# Mutating a minibinder against an RNase H domain protein

The starting design is a helical minibinder of 69 residues, modelled with its first two helices and neighbouring loops against an RNase H type-1 domain-containing protein. Every structure and every effect on binding described here comes from computation, not measurement.

Target sequence: MIPVDVTVRVDGASRGNPGPSGAGAVVEFGDGRAPKELCAYLGETTNNVAEYRALLLALEEAARHEVSSLTVHSDSELLVRQLRGEYKVKAEHLRPLHAEAWRRLRVFPEVRILHVPREENRRADSLANLAIDQHRKG

Starting design: MNKEWLRMILYFYAEGYLSKSEAYSYLERIKSNKSVSKKDQKIIETLQKGLKKTSDRTEIWNLFKKLAK

All mutations are in the binder, and every residue numbered above 69 belongs to the target. At one end of the site, the binder's Asn2 and Trp5 meet the target's Glu110, Val111 and their neighbours. Along helix 1, Glu4, Arg7, Met8 and Tyr11 lie against the target's Leu83 to Glu86, with Met8 also reaching Ile113. Phe12, Tyr17 and Leu18 gather around the target's Trp102, while Glu22 and Tyr26 in helix 2 engage its Arg106. This design is the current lead as the trials begin.

## Trial 1: F12L and L18Q

What follows from F12L in helix 1 together with L18Q in the next loop?

Predicted affinity falls. Phe12 and Leu18 both rest on the target's Trp102, and the mutant has no reliable pose. Losing an aromatic ring and adding a polar amide may weaken this greasy patch, but the two effects cannot be separated.

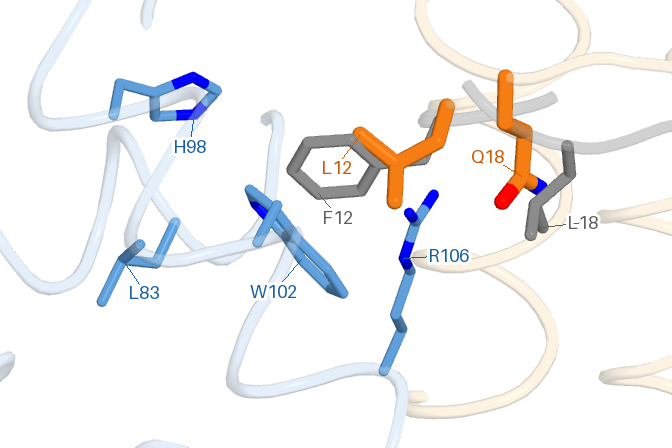
F12L and L18Q near the target's His98, Trp102 and Arg106, with old side chains gray, new ones orange and target residues blue. In every panel, a dashed line is a polar contact in that particular model; the text goes by what most predictions agree on, which may be fewer bonds.

## Trial 2: E4K and W61F

How does the binder fare with E4K in helix 1 and W61F in helix 4?

It is expected to be a weaker binder, though its placement is uncertain. Glu4 lies against the target's Arg84, whereas Trp61 only grazes Gly85. Lysine would put like charges together, a plausible cost, but W61F could also disturb the fold.

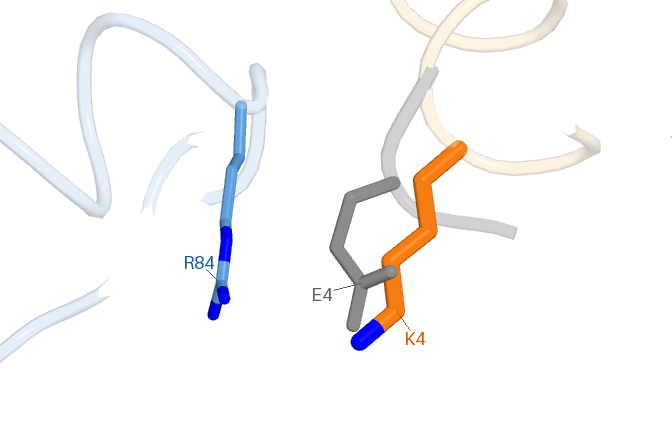
E4K beside the target's Arg84.

## Trial 3: F12L and Y26N

What if F12L is paired with Y26N in helix 2?

The pair is predicted to be damaging. Phe12 covers part of the target's Trp102, and Tyr26 hydrogen-bonds to the backbone of Arg106. Both replacements are smaller and may fall short, though no trustworthy pose is available to show it.

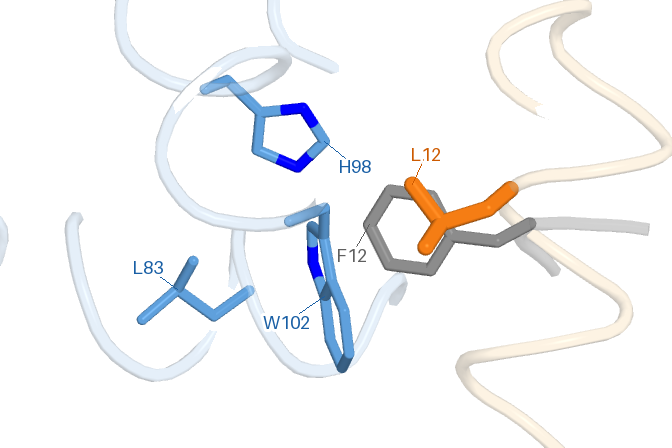
F12L with the target's Leu83, His98 and Trp102.

## Trial 4: E4W

What does E4W do on its own?

Predicted affinity drops, and the model cannot settle on a pose. Glu4 offers the target's Arg84 a flexible, polar neighbour. A rigid indole may be too bulky here, or lack suitably placed polar atoms.

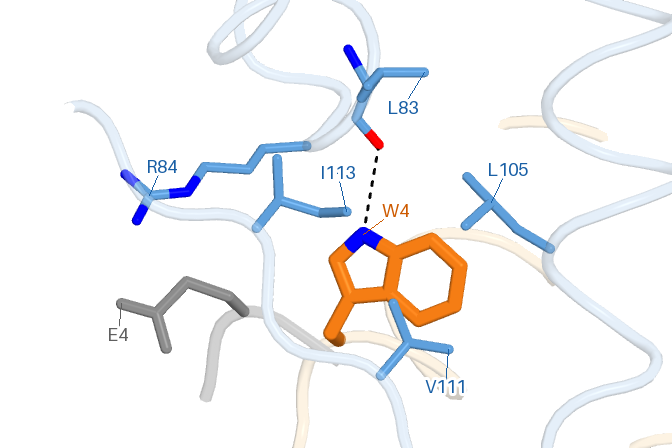
E4W among the target's Leu83, Arg84, Val111 and Ile113.

## Trial 5: L18S and Y26V

How do L18S and Y26V behave together?

They are predicted to be tolerated, with little net change. Ser18 gives up leucine's contact with the target's Trp102 and just brushes Arg106. Val26 packs against Arg106 where tyrosine hydrogen-bonded to its backbone.

Elsewhere, Trp5 gains contact with Leu105 and Arg106, Tyr17 trades its hydrogen bond with Arg106 for one with His98, and Arg7 leaves Glu86. Gains and losses appear to balance, and the starting design remains the current lead.

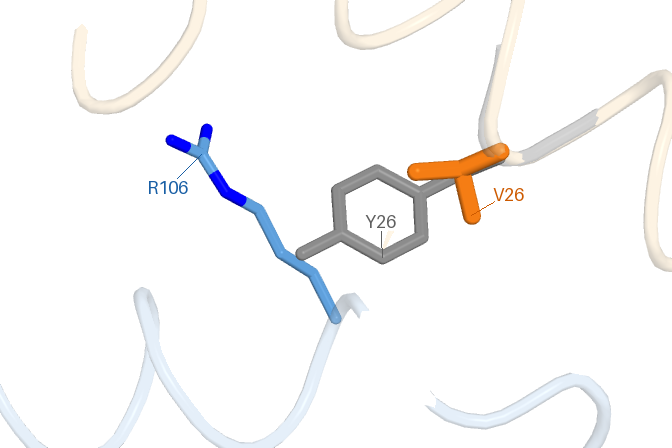
Y26V beside the target's Arg106, with the old binder laid onto the new pose.

## Trial 6: L18A and N33L

What comes of two loop mutations, L18A and N33L?

Predicted affinity rises. Ala18 keeps only a faint touch on the target's Trp102, while Leu33 packs against Glu110, where asparagine had no lasting contact. Ile9 now reaches Trp102, Trp5 meets Arg106, and Glu4 forms a salt bridge with Arg84, although Tyr17 and Tyr26 lose their hydrogen bonds to Arg106.

A smaller residue 18 may let helix 1 settle closer, or Leu33 may supply useful nonpolar surface. Neither is tested alone, and both pass into the current lead.

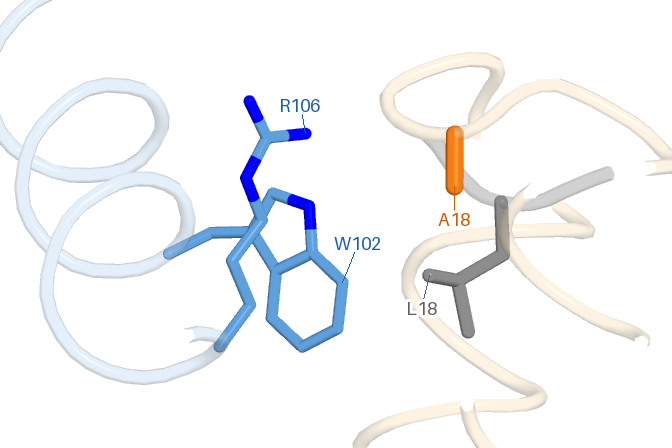
L18A near the target's Trp102 and Arg106.

## Trial 7: F12L and Y26S

In this background, what is the effect of F12L with Y26S?

The result is expected to be a much weaker binder, with no dependable pose. In the current lead, Phe12 lies against the target's His98 and Trp102, and Tyr26 against Trp102 and Arg106. Removing both rings probably uncovers much of Trp102. F12L recurs in unfavorable pairs, which casts suspicion on it without isolating it.

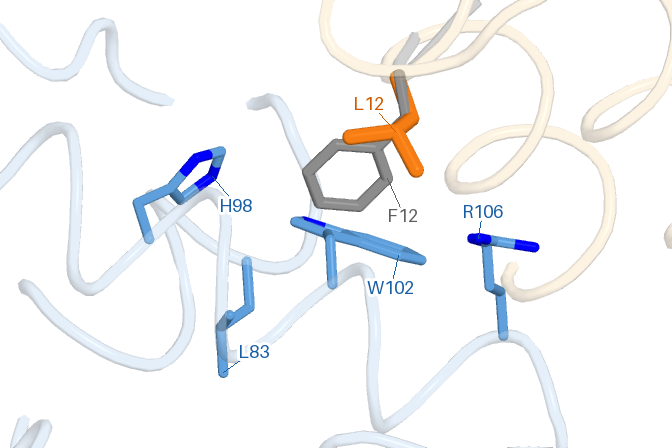
F12L with the target's His98, Trp102 and Arg106.

## Trial 8: Y26T

What happens with Y26T alone?

It is predicted to be damaging. Threonine hardly reaches the target's Trp102 and Arg106, both of which tyrosine packs against. The Glu22 salt bridge to Arg106 and the Asn2 hydrogen bond to Glu110 also disappear, and Leu33 takes over from Arg29 against Pro109. Here, the short side chain seems to surrender packing with little in return.

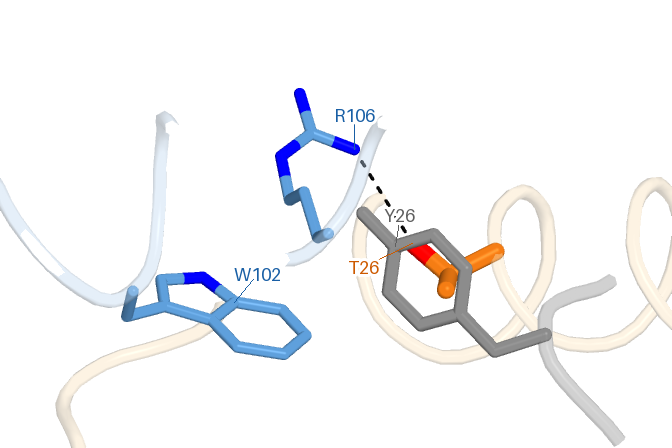
Y26T beside the target's Trp102 and Arg106.

## Trial 9: M8R and Y17R

How do two arginines, from M8R and Y17R, affect the design?

Predicted affinity falls sharply, and no credible pose emerges. Met8 nestles among the target's Leu83, Arg84 and Ile113. Tyr17 hydrogen-bonds to His98 and covers Ala99 and Trp102. Either arginine could be costly, since each brings positive charge into close packing on an already arginine-rich surface.

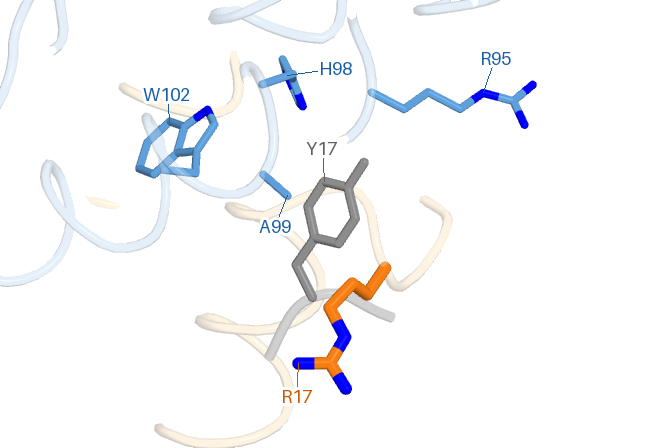
Y17R near the target's Arg95, His98, Ala99 and Trp102.

## Trial 10: W5V and Y26R

What about W5V in helix 1 with Y26R in helix 2?

This combination is predicted to be severely damaging, and its docking is unresolved. Trp5 spans the target's Trp102, Leu105, Arg106, Glu110 and Val111 and hydrogen-bonds to the backbone of Pro109. Valine has neither that reach nor a side-chain donor. Arg26 may add repulsion from Arg106, so the loss could come from both.

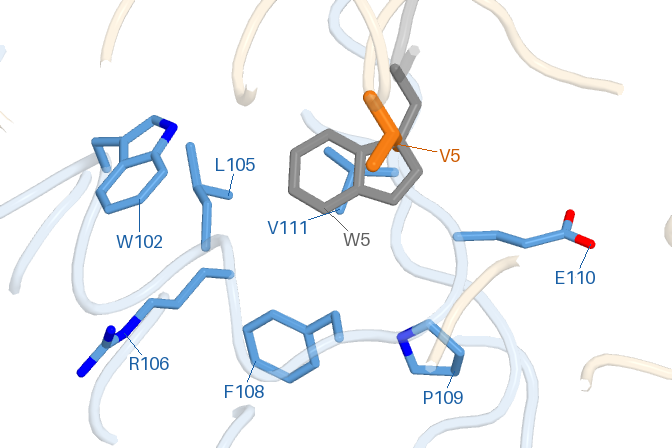
W5V with the target's Trp102, Leu105, Arg106 and Phe108 to Val111.

## Trial 11: E4Q

What does swapping an acid for its amide, E4Q, do?

The mutant is expected to be a much stronger binder. Gln4 forfeits the salt bridge with the target's Arg84 but still packs there, adds contact with Arg112 and Ile113, and hydrogen-bonds to the Ile113 backbone. Ile9 leaves Trp102, and Tyr17 loses its hydrogen bond to His98.

An amide can both donate and accept hydrogen bonds, which suits the exposed edge of a strand. Glutamate, lysine and tryptophan lack that pairing, which may explain the preference. E4Q joins the current lead.

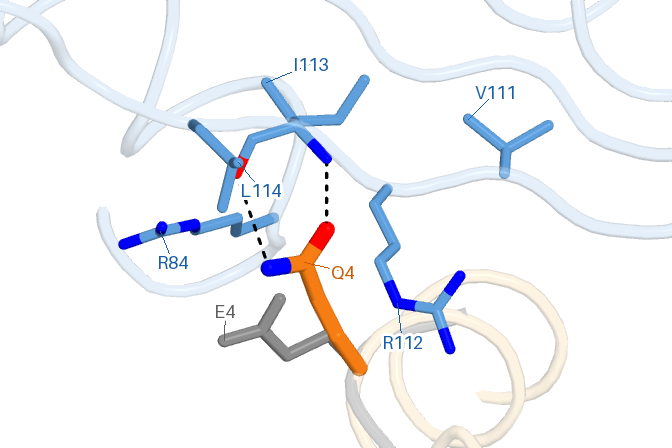
E4Q beside the target's Arg84 and Val111 to Leu114.

## Trial 12: N2I

What results from N2I, in the loop before helix 1?

Predicted affinity drops steeply. Asn2 hydrogen-bonds to the target's Glu110 and the backbone of Val111, and packs against Glu110 and Arg112. Isoleucine's side chain cannot form such bonds and holds no stable contact. Ile9 returns to Trp102, apparently too little to compensate.

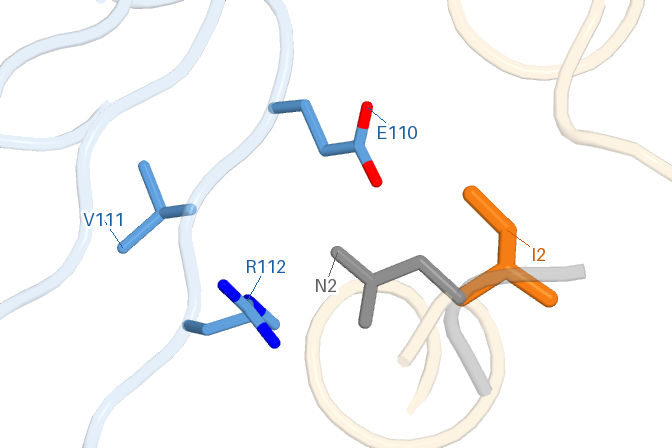
N2I beside the target's Glu110, Val111 and Arg112.

## Trial 13: W5Y

How does an exchange of aromatics, W5Y, turn out?

It is predicted to be highly damaging. Tyr5 retains the target's Glu110 and Val111 but loses Trp102 and Arg106, and its backbone hydrogen bond goes to Phe108 instead of Pro109. Asn2 also loses its bond to Glu110 and its contact with Arg112.

New contacts farther along, including a salt bridge from Glu15 to Arg95, do not make up the difference. The broad indole seems necessary to bridge the target's helix and strand.

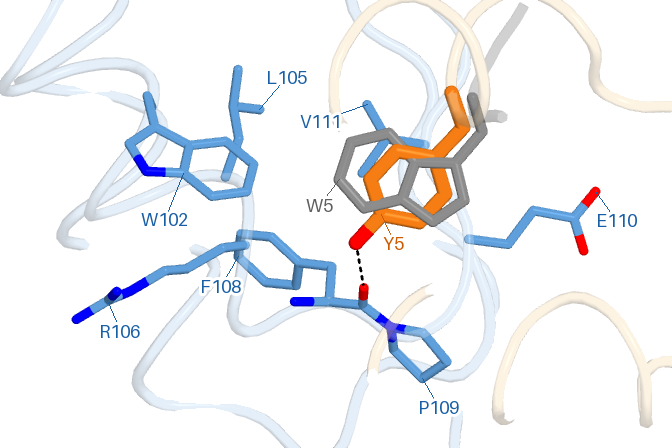
W5Y with the target's Trp102, Arg106 and Phe108 to Val111.

## Trial 14: Y26D and R29P

What do Y26D and R29P, both in helix 2, do together?

They are predicted to be advantageous. Asp26 gives up tyrosine's contact with the target's Trp102 but forms a salt bridge with Arg106, as Glu22 loses its own. Pro29 makes no steady contact, whereas Arg29 hydrogen-bonded to the backbones of Arg106 and Phe108. Met8 and Ile9 now pack on Trp102, and Tyr17 regains its bond to His98.

Aspartate offers a complementary charge that threonine lacks, while proline, which often bends helices, may alter the seating. The credit cannot be divided, and both enter the current lead.

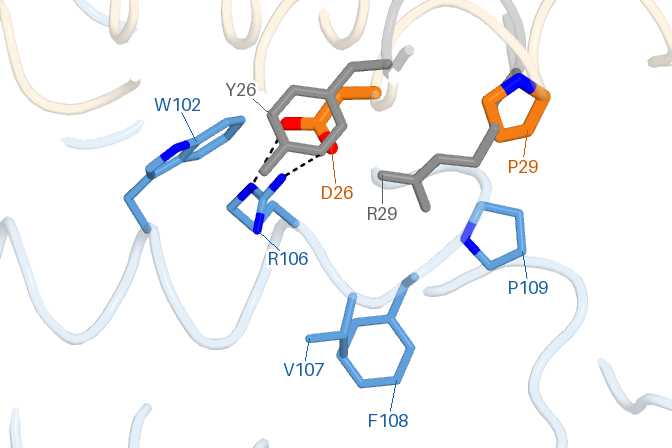
Y26D and R29P near the target's Trp102 and Arg106 to Pro109.

## Trial 15: N2H

What is the effect of the polar substitution N2H?

Predicted affinity falls a long way. His2 merely skims the target's Glu110, and asparagine's hydrogen bonds to Glu110 and Val111 are gone. Polarity alone seems insufficient, perhaps because the ring cannot place its donors and acceptors as the small amide does.

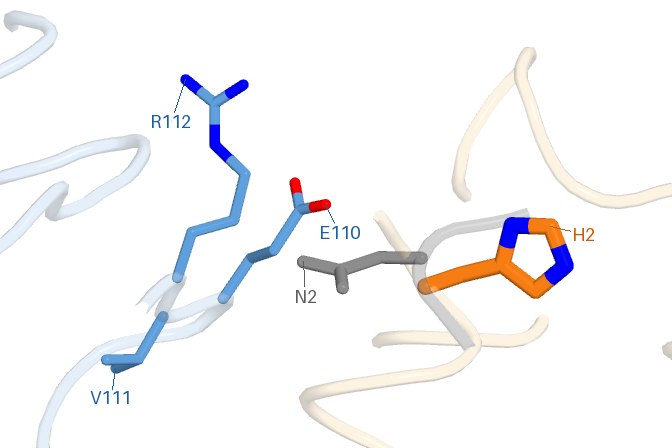
N2H beside the target's Glu110, Val111 and Arg112.

## Trial 16: N2L

And what of N2L?

A far weaker binder is expected. Leucine resembles asparagine in shape, yet keeps no persistent contact with the target's Glu110 to Arg112, and Met8 slips off Trp102. With isoleucine and histidine, this suggests that position 2 depends on precisely placed hydrogen bonds.

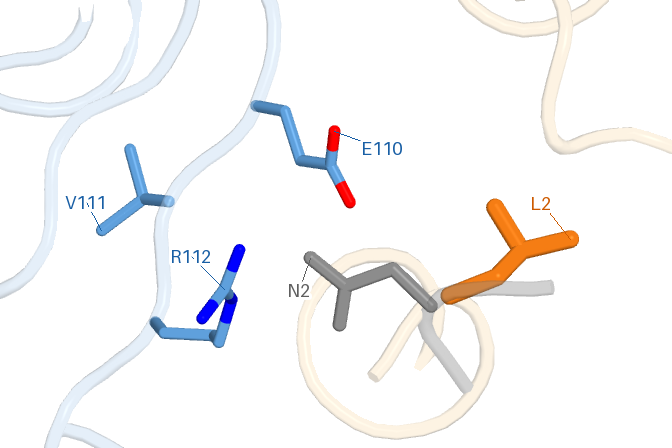
N2L with the target's Glu110, Val111 and Arg112.

## Trial 17: N2H and Y17H

What happens when N2H is combined with Y17H?

The pair is predicted to be very damaging. His2 again scarcely meets the target's Glu110, while His17 keeps Ala99 but loses tyrosine's packing and hydrogen bond with His98. N2H alone produces a large predicted drop, so the share of Y17H is unclear.

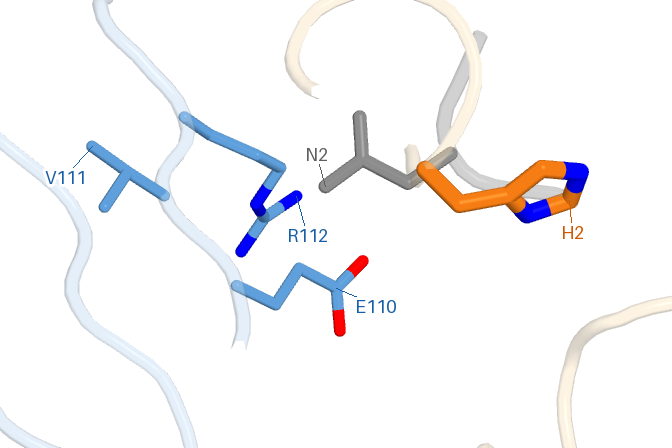
N2H near the target's Glu110, Val111 and Arg112.

## Trial 18: E22D

What does shortening an acid in helix 2, E22D, do?

Predicted affinity declines. Glu22 packs against the target's Arg106, and Asp22 keeps that contact while adding a salt bridge. The contacts do not explain the outcome. Aspartate's lower helix propensity is one possible cost.

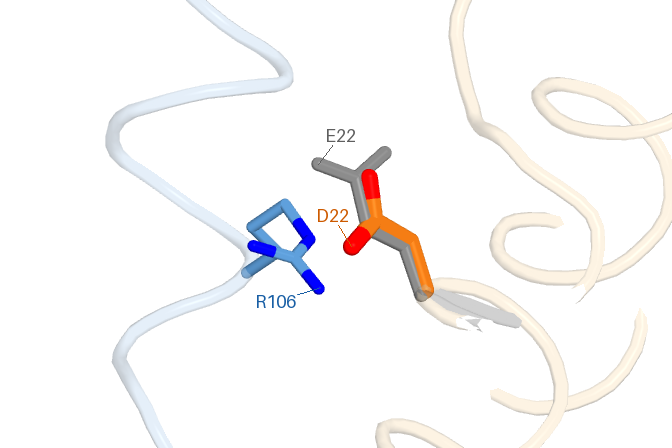
E22D beside the target's Arg106.

## Trial 19: Y17H and D26T

How does the design respond to Y17H with D26T?

It is expected to be a weaker binder. His17 preserves the hydrogen bond to the target's His98, but its packing shifts from His98 to Trp102. Thr26 touches Trp102 and replaces the salt bridge to Arg106 with a hydrogen bond.

Glu15, Ala18 and Ser25 gain contacts with Arg95, Trp102 and Arg106 respectively, while Trp5 and Met8 lose Trp102. The lost charge pair and helix 1 packing may outweigh these gains, though neither mutation is isolated.

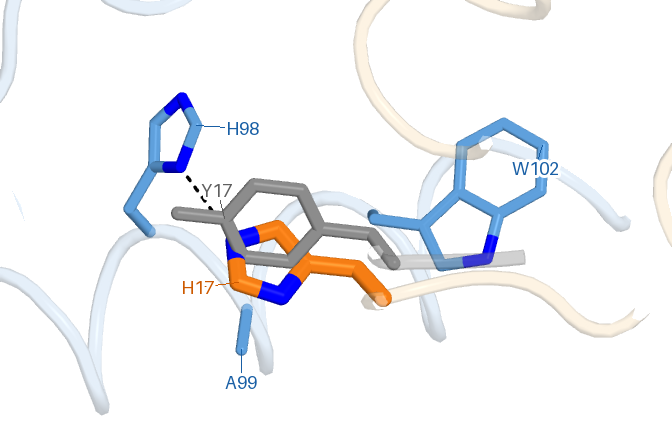
Y17H with the target's His98, Ala99 and Trp102.

## What the target wants from a binder

The best design overall comes from trial 14 and carries E4Q, L18A, Y26D, R29P and N33L. Its interface is modelled with confidence, and its predicted affinity is far above that of the starting design.

Final design: MNKQWLRMILYFYAEGYASKSEAYSDLEPIKSLKSVSKKDQKIIETLQKGLKKTSDRTEIWNLFKKLAK

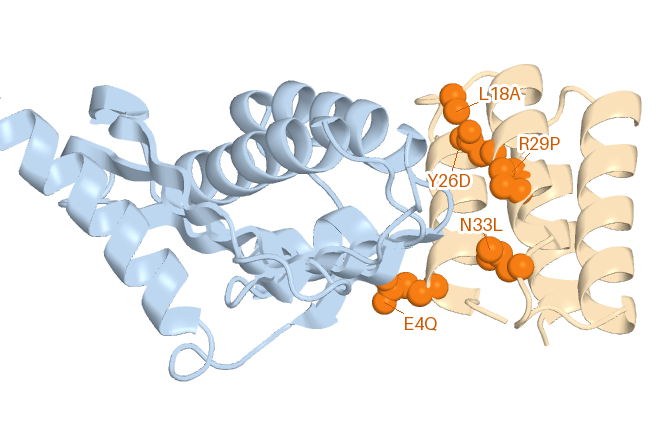
The whole final complex, with the target pale blue, the binder pale orange and side chains that differ from the start as orange spheres.

The predictions most clearly favor three binder residues along the target's Pro109 to Ile113 stretch. Asn2 and Gln4 supply amides that hydrogen-bond to the strand's backbone, and Trp5 supplies a broad ring reaching from that strand to Trp102. Each is supported by single mutations.

Less directly, they favor nonpolar and aromatic cover for the target's His98 and Trp102 from the binder's Met8, Ile9, Phe12 and Tyr17, with room for a small residue at 18. Beside the target's Arg106, they favor glutamate at 22 and aspartate at 26, the latter tested only alongside Pro29. Leu33 against Glu110 likewise has support only as part of a pair.

The predictions argue against hydrophobic residues or histidine at position 2, tryptophan at 4, a smaller side chain at 5, and threonine at 26. Paired mutations also caution against shrinking Phe12 or placing positive charge near the target's arginines. An extra salt bridge is no guarantee of higher predicted affinity, and well-placed backbone hydrogen bonds appear to be the better guide on this surface.